The target is the DnaA N-terminal domain-containing protein from Oceanobacillus.

Target sequence: MDVEQLWSEVLERIQQRIQKASYDTWFKNTKAVEMKDNLLIIETANEFQRDWLENRYKEQVEELLYVLTGERLKASFTIGEKMMMTSSTTEAHSQTKYIDVSDLLKKIENLERRVSELEKK

Starting binder: SDEDFEELLRLLREVMREMGYDEDEIEFFEKYFRKNREVFREIYRIVKRRFSRIGGGENVEANLKLFIRLLVEFVIANPSIEAIQEVLRRLKNQ

Modelled complex:
């Protein structure tokens, strides 16, 4: 079983166990990139995600890895340099619903307009 | 003021519970907000003031909660202090 397939099976098990918001926040965009000496390397988008996964989910992930493989594998969460650079994009990532600085500012303006329209009634 | 920041945290907890996050996740976000207290307080204060200038109290709080949902989504995608400081800078220039 290659690392991408193994991680996909871990994600399926986690998705069944936790709330959708939690899965979407912490796991949905992760990627296993390498297995070396029984250490599975999982890339995350940023330090916030990596720190949370490392502190709260490392043991649960390792337990699932044992269930799936029969081997006592370890997990390490890292920051993907390419993922980090694309997380602030203003490009064609609108379909993935990333929110950048400009998007946030536009949405704040829309909320302000909504308040204004409610008051004019 | 510290009152504005504590109001932000109260609403943050309410919004995140509505979004489906558990108490440990909310605590993780609170720690991040506290670490960056001054920037988040100023962002909140500016947005609240803008909503309050044009709306009644009940509409303002509802829209502040919608704003906080957007802020949570933004932090998840852009947790760097530089990104959050840029939001503040651009809000100040409006």
């Amino acid at each position: 079983m290659d690392v991408e397939q193994l991680w996909s099976e871990v994600l399926e098990r986690i998705q069944q166990r936790i709330q959708k918001a939690s899965y979407d926040t912490w796991f949905k965009n992760t990627k296993a990139v390498e297995m070396k000496d029984n250490l599975l390397i999982i890339e995350t988008a940023n330090e916030f995600q990596r720190d949370w996964l490392e502190n709260r989910y490392k043991e649960q992930v390792e337990e699932l890895l044992y269930v799936l493989t029969g081997e006592r594998l370890k997990a390490s969460f890292t920051i993907g340099e390419k993922m980090m650079m694309t997380s602030s994009t203003t490009e064609a990532h609108s379909q993935t619903k990333y929110i950048d600085v400009s998007d946030l500012l536009k949405k704040i303006e829309n909320l302000e307009r909504r308040v204004s329209e409610l008051e004019k009634k | 003021s510290d009152e504005d920041f504590e109001e932000l945290l109260r609403l943050l907890r309410e919004v995140m519970r509505e979004m489906g996050y558990d108490e440990d996740e909310i605590e993780f976000f609170e720690k991040y907000f506290r670490k960056n207290r001054e920037v988040f307080r100023e962002i909140y204060r500016i947005v609240k003031r803008r909503f309050s200038r044009i709306g009644g109290g009940e509409n303002v709080e509802a829209n502040l909660k919608l704003f906080i949902r957007l802020l949570v989504e933004f932090v998840i995608a852009n947790p760097s202090i530089e990104a959050i400081q840029e939001v503040l800078r651009r809000l100040k220039n409006q």

All structures and effects here come from a prediction model rather than measurement, so real binding may differ.

Step 1 is F74L, in the binder's third helix. The likely effect is that binding gets neither stronger nor weaker. Leucine keeps the phenylalanine's contacts with target D100, V101 and L104 and gives up I99, which suggests that a smaller hydrophobic side chain can cover this patch. The starting design remains the incumbent.

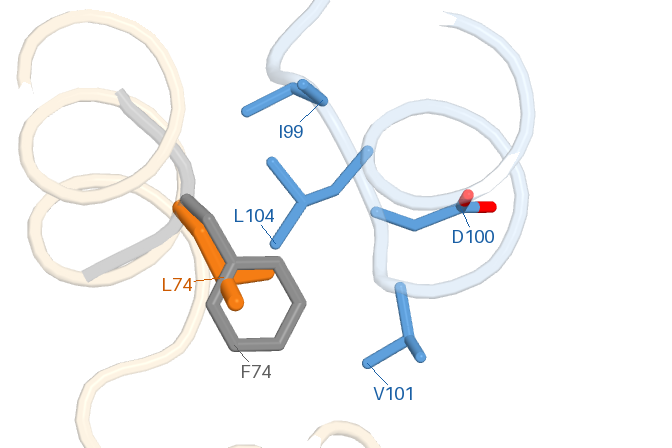
F74L beside target I99, D100, V101 and L104, with the old side chain in gray, the new one in orange and target residues in blue. These views use one predicted model apiece and draw its polar contacts as dashes; the text counts only contacts that most of the models share.

Step 2, D24G+I54V+E73K, is likely an improvement. In the binder's second helix, G24 gives up the aspartate's salt bridge to target R56 and only grazes W52, while V54 stays against target V115 and S116 but leaves E112. In the third helix, E73 hardly reaches target I99, and K73 has no lasting contact. Elsewhere, binder N78 moves its hydrogen bond from the backbone of target I99 to D100, and binder A83 meets target K97. No single mutation can take the credit, and all three go into the new incumbent.

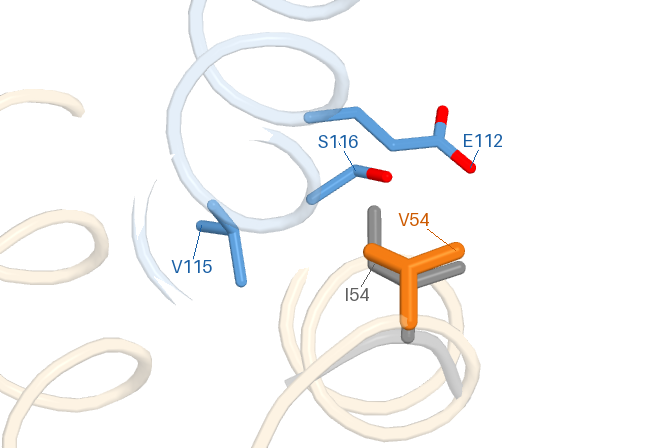
I54V with target E112, V115 and S116.

Step 3 is Y32F, in the second helix. After this mutation, the predicted affinity for the target is higher. Both rings lie against target F48, and binder I76 loses a backbone hydrogen bond to target N46, so the contacts don't explain the gain. Possibly a ring without a hydroxyl better suits this nonpolar neighbor. F32 is carried forward.

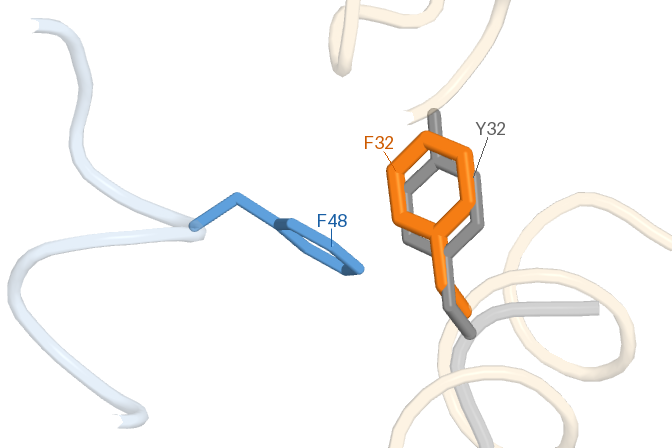
Y32F next to target F48.

Step 4 is G55N, in the loop after the second helix. The model says it leaves the interface about as strong as the incumbent's. Glycine only brushes target V115 and E119, whereas N55 rests against E119 and makes a backbone hydrogen bond to it. Binder G56 loses its own bond to E119, though, so this looks like a trade. Glycine stays.

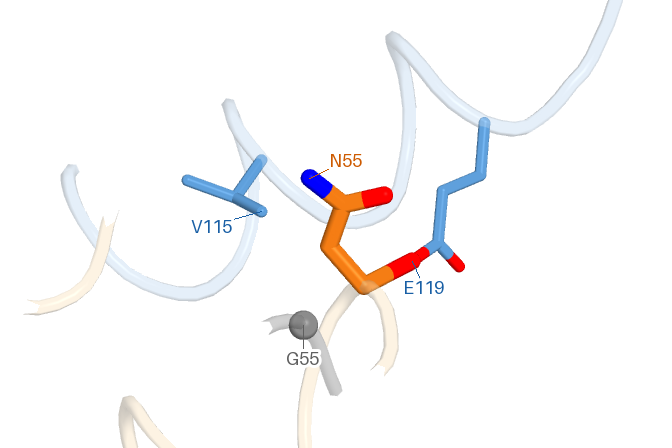
G55N near target V115 and E119.

Step 5, the N63F variant, comes out as no predicted gain and no loss. In the third helix, N63 hydrogen-bonds to target R114 and touches V115. Phenylalanine spreads over target L111, R114, V115 and L118 but cannot make that bond. The extra nonpolar contact may just offset the polar loss, and the incumbent stands.

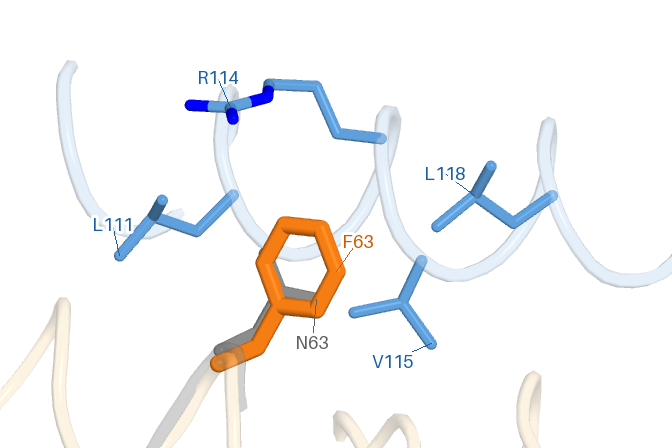
N63F among target L111, R114, V115 and L118.

Step 6 is G55A, and the likely effect is little change in binding. The added methyl settles against target V115 and E119, but binder F51 and V54 both come off V115. As with asparagine, a side chain here seems to redistribute contacts more than add to them, so it is not kept.

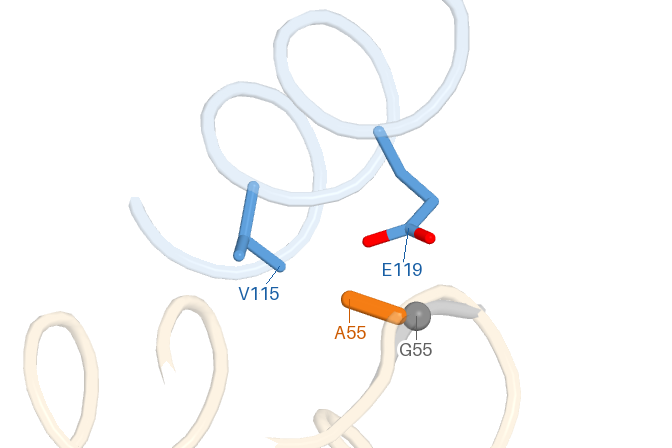
G55A with target V115 and E119.

Step 7, F28Y, is likely a change for the better. This ring in the second helix sits among target W26, F48, D51 and W52. Tyrosine keeps the aromatic contacts and adds hydrogen bonds to target D51 and the backbone of F48. The probable reason for the gain is that its hydroxyl finds partners while the ring stays seated. This becomes the incumbent.

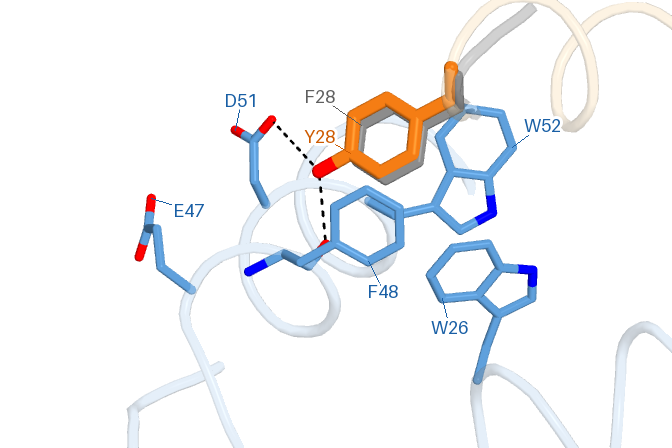
F28Y surrounded by target W26, E47, F48, D51 and W52.

Step 8 is E25D, also in the second helix. With it, the predicted affinity is far lower. E25 hydrogen-bonds to target S22 and W26 and leans on W52. Aspartate keeps those partners and adds hydrogen bonds to target W52 and Y57, plus a salt bridge to R56. However, binder Y28 loses its contact with target W26 and F48, including the backbone hydrogen bond. The shorter acid may pull the helix into a position that unseats the tyrosine, at a cost the new polar contacts cannot repay. E25 stays.

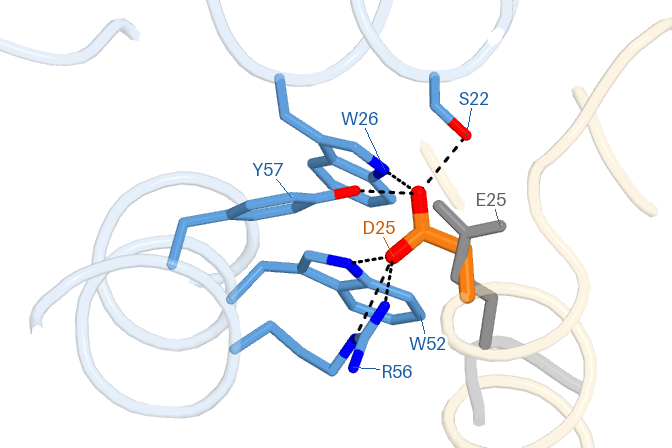
E25D with target S22, W26, W52, R56 and Y57.

Step 9 is F67Y, in the third helix. The model says the interface holds at about the same strength. Either ring lies against target I108, and unlike at binder position 28, the hydroxyl finds no hydrogen-bond partner on the target. The incumbent is unchanged.

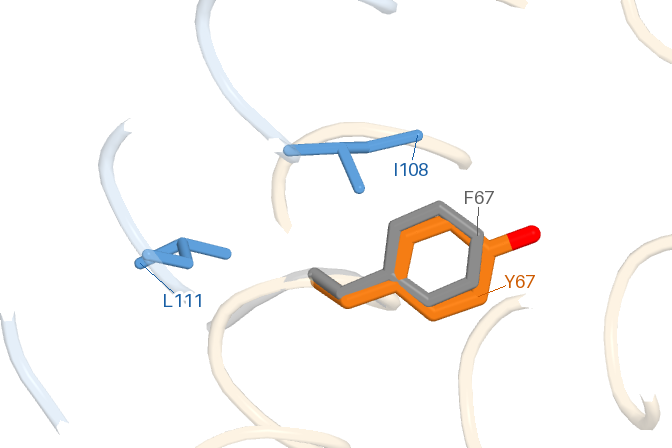
F67Y near target I108 and L111.

Step 10, the E82R variant, is expected to bind no better and no worse. In the fourth helix, E82 only skims target K97, and arginine makes no steady contact. This position is probably too peripheral for a charge reversal to matter, and the mutation is left behind.

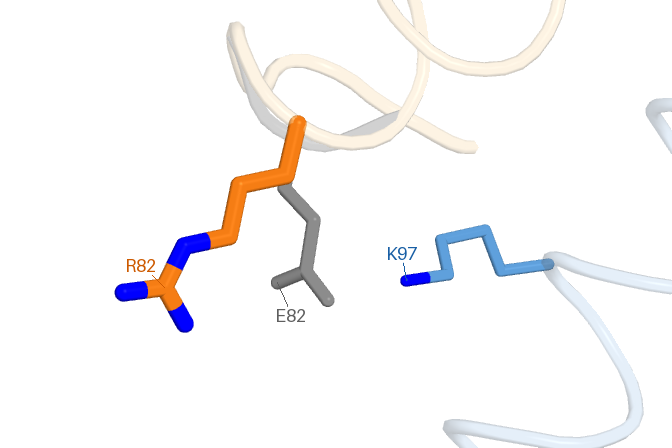
E82R and target K97.

Step 11 is E86F, further along that helix. Its likely effect on binding is next to none. Glutamate already lies against target Y98 and V101, and phenylalanine reaches only those same residues, apparently gaining little from being more hydrophobic. E86 stays.

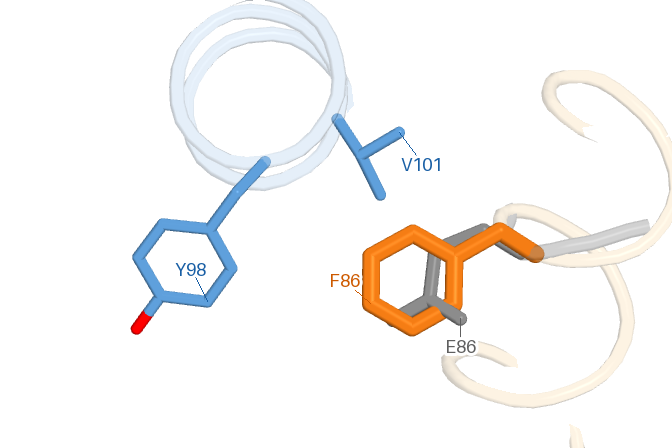
E86F against target Y98 and V101.

Step 12, L66D+L70I+I76V, is likely a wash. All three sit in the third helix. D66 keeps the leucine's contact with target L111 and adds a salt bridge to R114, I70 adds target L104 to its contact with K107, and V76 still touches target T25. Binder G56 loses its hydrogen bond to target E119. Gains and losses could be cancelling, and none of the mutations is carried forward.

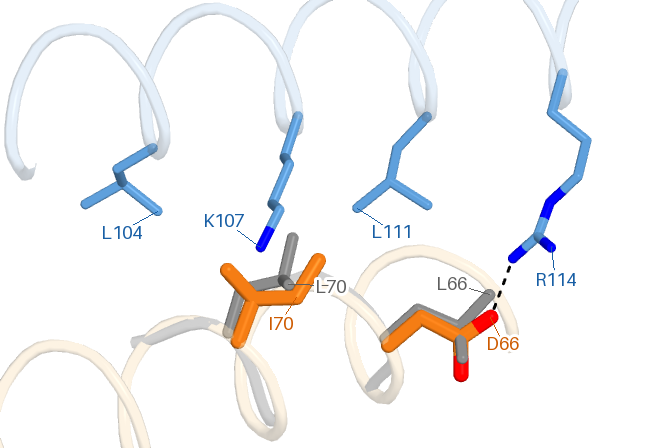
L66D and L70I with target L104, K107, L111 and R114.

Step 13 is D22E+F74H+P79Y. After these mutations, the computed affinity is much lower. In the loop before the second helix, E22 loses the aspartate's salt bridge to target R56. H74 keeps the contacts with target D100, V101 and L104, but puts a polar ring on a largely hydrophobic patch. Y79, in the loop before the fourth helix, adds target E47 to N46 and F48 while removing proline's backbone constraint. Any of these could be responsible, and the incumbent stands.

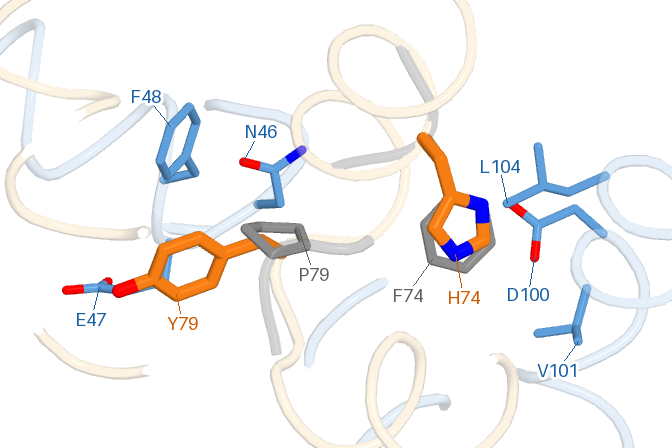
F74H and P79Y with target N46, E47, F48, D100, V101 and L104.

Step 14 is E86Q. The model says binding is essentially unchanged. Glutamine keeps target V101 and loses Y98, while binder N78 shifts its hydrogen bond from target D100 back to the I99 backbone. Together with E86F, this suggests that the charge here is dispensable, but glutamate stays.

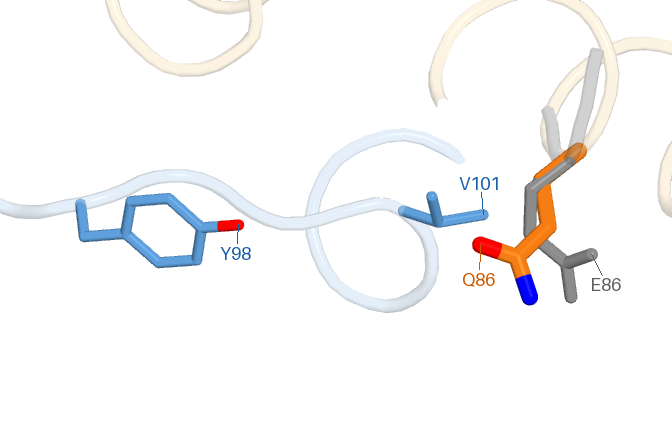
E86Q near target Y98 and V101.

Step 15, the F74Y+E86F+Q94R variant, is predicted to bind worse and is dropped. Y74 keeps target D100 and V101 but loses L104, and F86 still lies against Y98 and V101. At the binder's C-terminus, R94 replaces a hydrogen bond to target E109 with salt bridges to E109 and E112. Binder V47, F51 and N59 also lose contact with target I108, V115 and L118, respectively. Since E86F alone is neutral, suspicion falls on the other two mutations or on the combination.

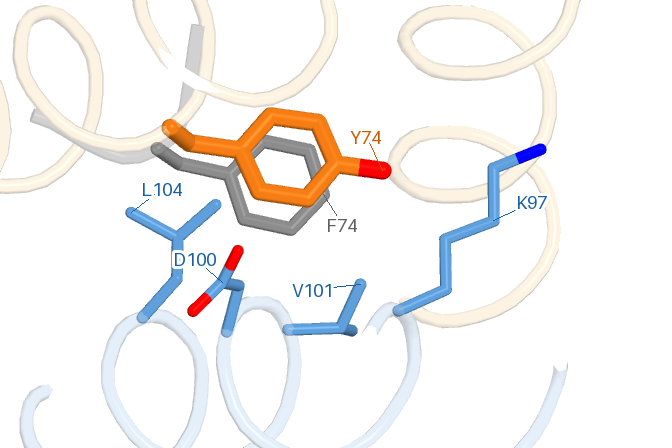
F74Y with target K97, D100, V101 and L104.

Step 16 is N59Y, in the third helix. The likely effect is that binding stays about where it is. Asparagine touches target L118 and hydrogen-bonds to E119, whereas tyrosine lies against both without the bond. As at binder position 63, more surface in place of a hydrogen bond seems an even exchange, and N59 stays.

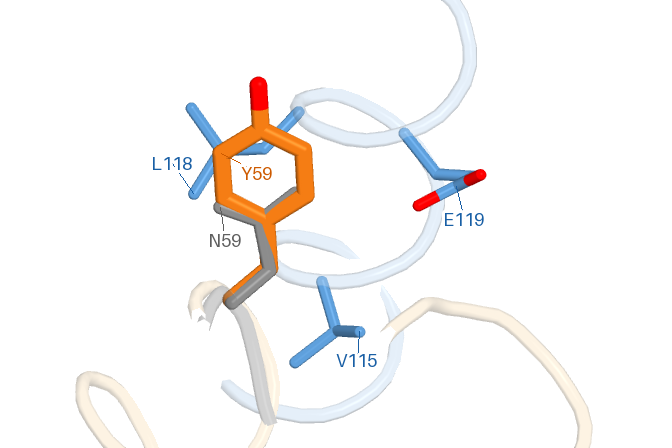
N59Y beside target V115, L118 and E119.

Step 17, P79M, is likely a major setback. Methionine touches target N46 and F48 just as proline does, so the contacts don't account for it. Proline's rigid ring may hold this loop in shape, which would also fit the large drop in the variant containing P79Y. The mutation is discarded.

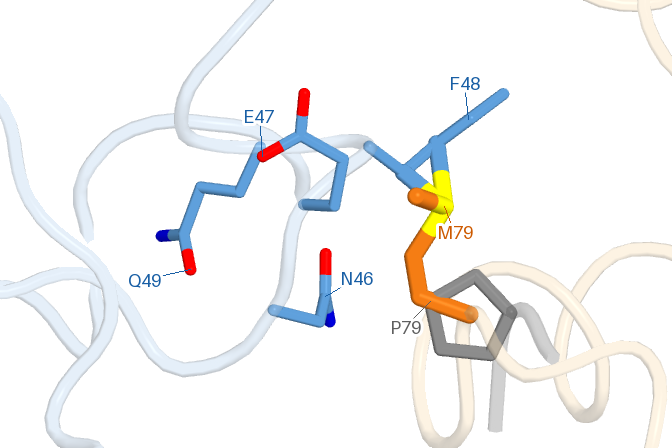
P79M with target N46, E47, F48 and Q49.

The best design overall is the incumbent from step 7, carrying D24G+F28Y+Y32F+I54V+E73K. It is predicted to bind far better than the start, and the model is confident in its interface.

Final binder: SDEDFEELLRLLREVMREMGYDEGEIEYFEKFFRKNREVFREIYRIVKRRFSRVGGGENVEANLKLFIRLLVKFVIANPSIEAIQEVLRRLKNQ

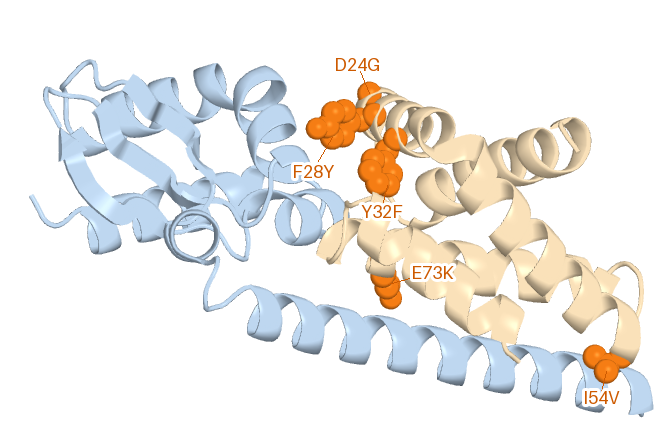
The final complex, with the target in pale blue, the binder in pale orange and side chains that differ from the start as orange spheres.

The predictions favor a binder that covers two regions of this target. The first, around target W26, F48 and W52, is the more sensitive to single mutations. It favors tyrosine at binder position 28, hydrogen-bonded to target D51 and the F48 backbone, and phenylalanine at 32, with binder F29 completing the aromatic cluster. It also favors a full-length glutamate at 25, reaching target S22 and W26, and proline at 79, against target N46 and F48.

The second region is the target's C-terminal helix, whose V101, L104, L105, I108, L111 and V115 meet hydrophobic binder residues, including F51, V54, F67, F74, V87 and L91. Binder N59 and N63 add hydrogen bonds to target E119 and R114. This side is more forgiving in the model: leucine serves at 74, and the changes tried at 55, 59, 63, 67, 82 and 86 make little difference.

The predictions argue against shortening binder E25 or replacing P79. They also suggest caution with polar rings at 74, although those appear only alongside other mutations. Extra contacts, even salt bridges, are no reliable sign of better predicted binding, especially when the aromatic packing around target F48 is lost in exchange.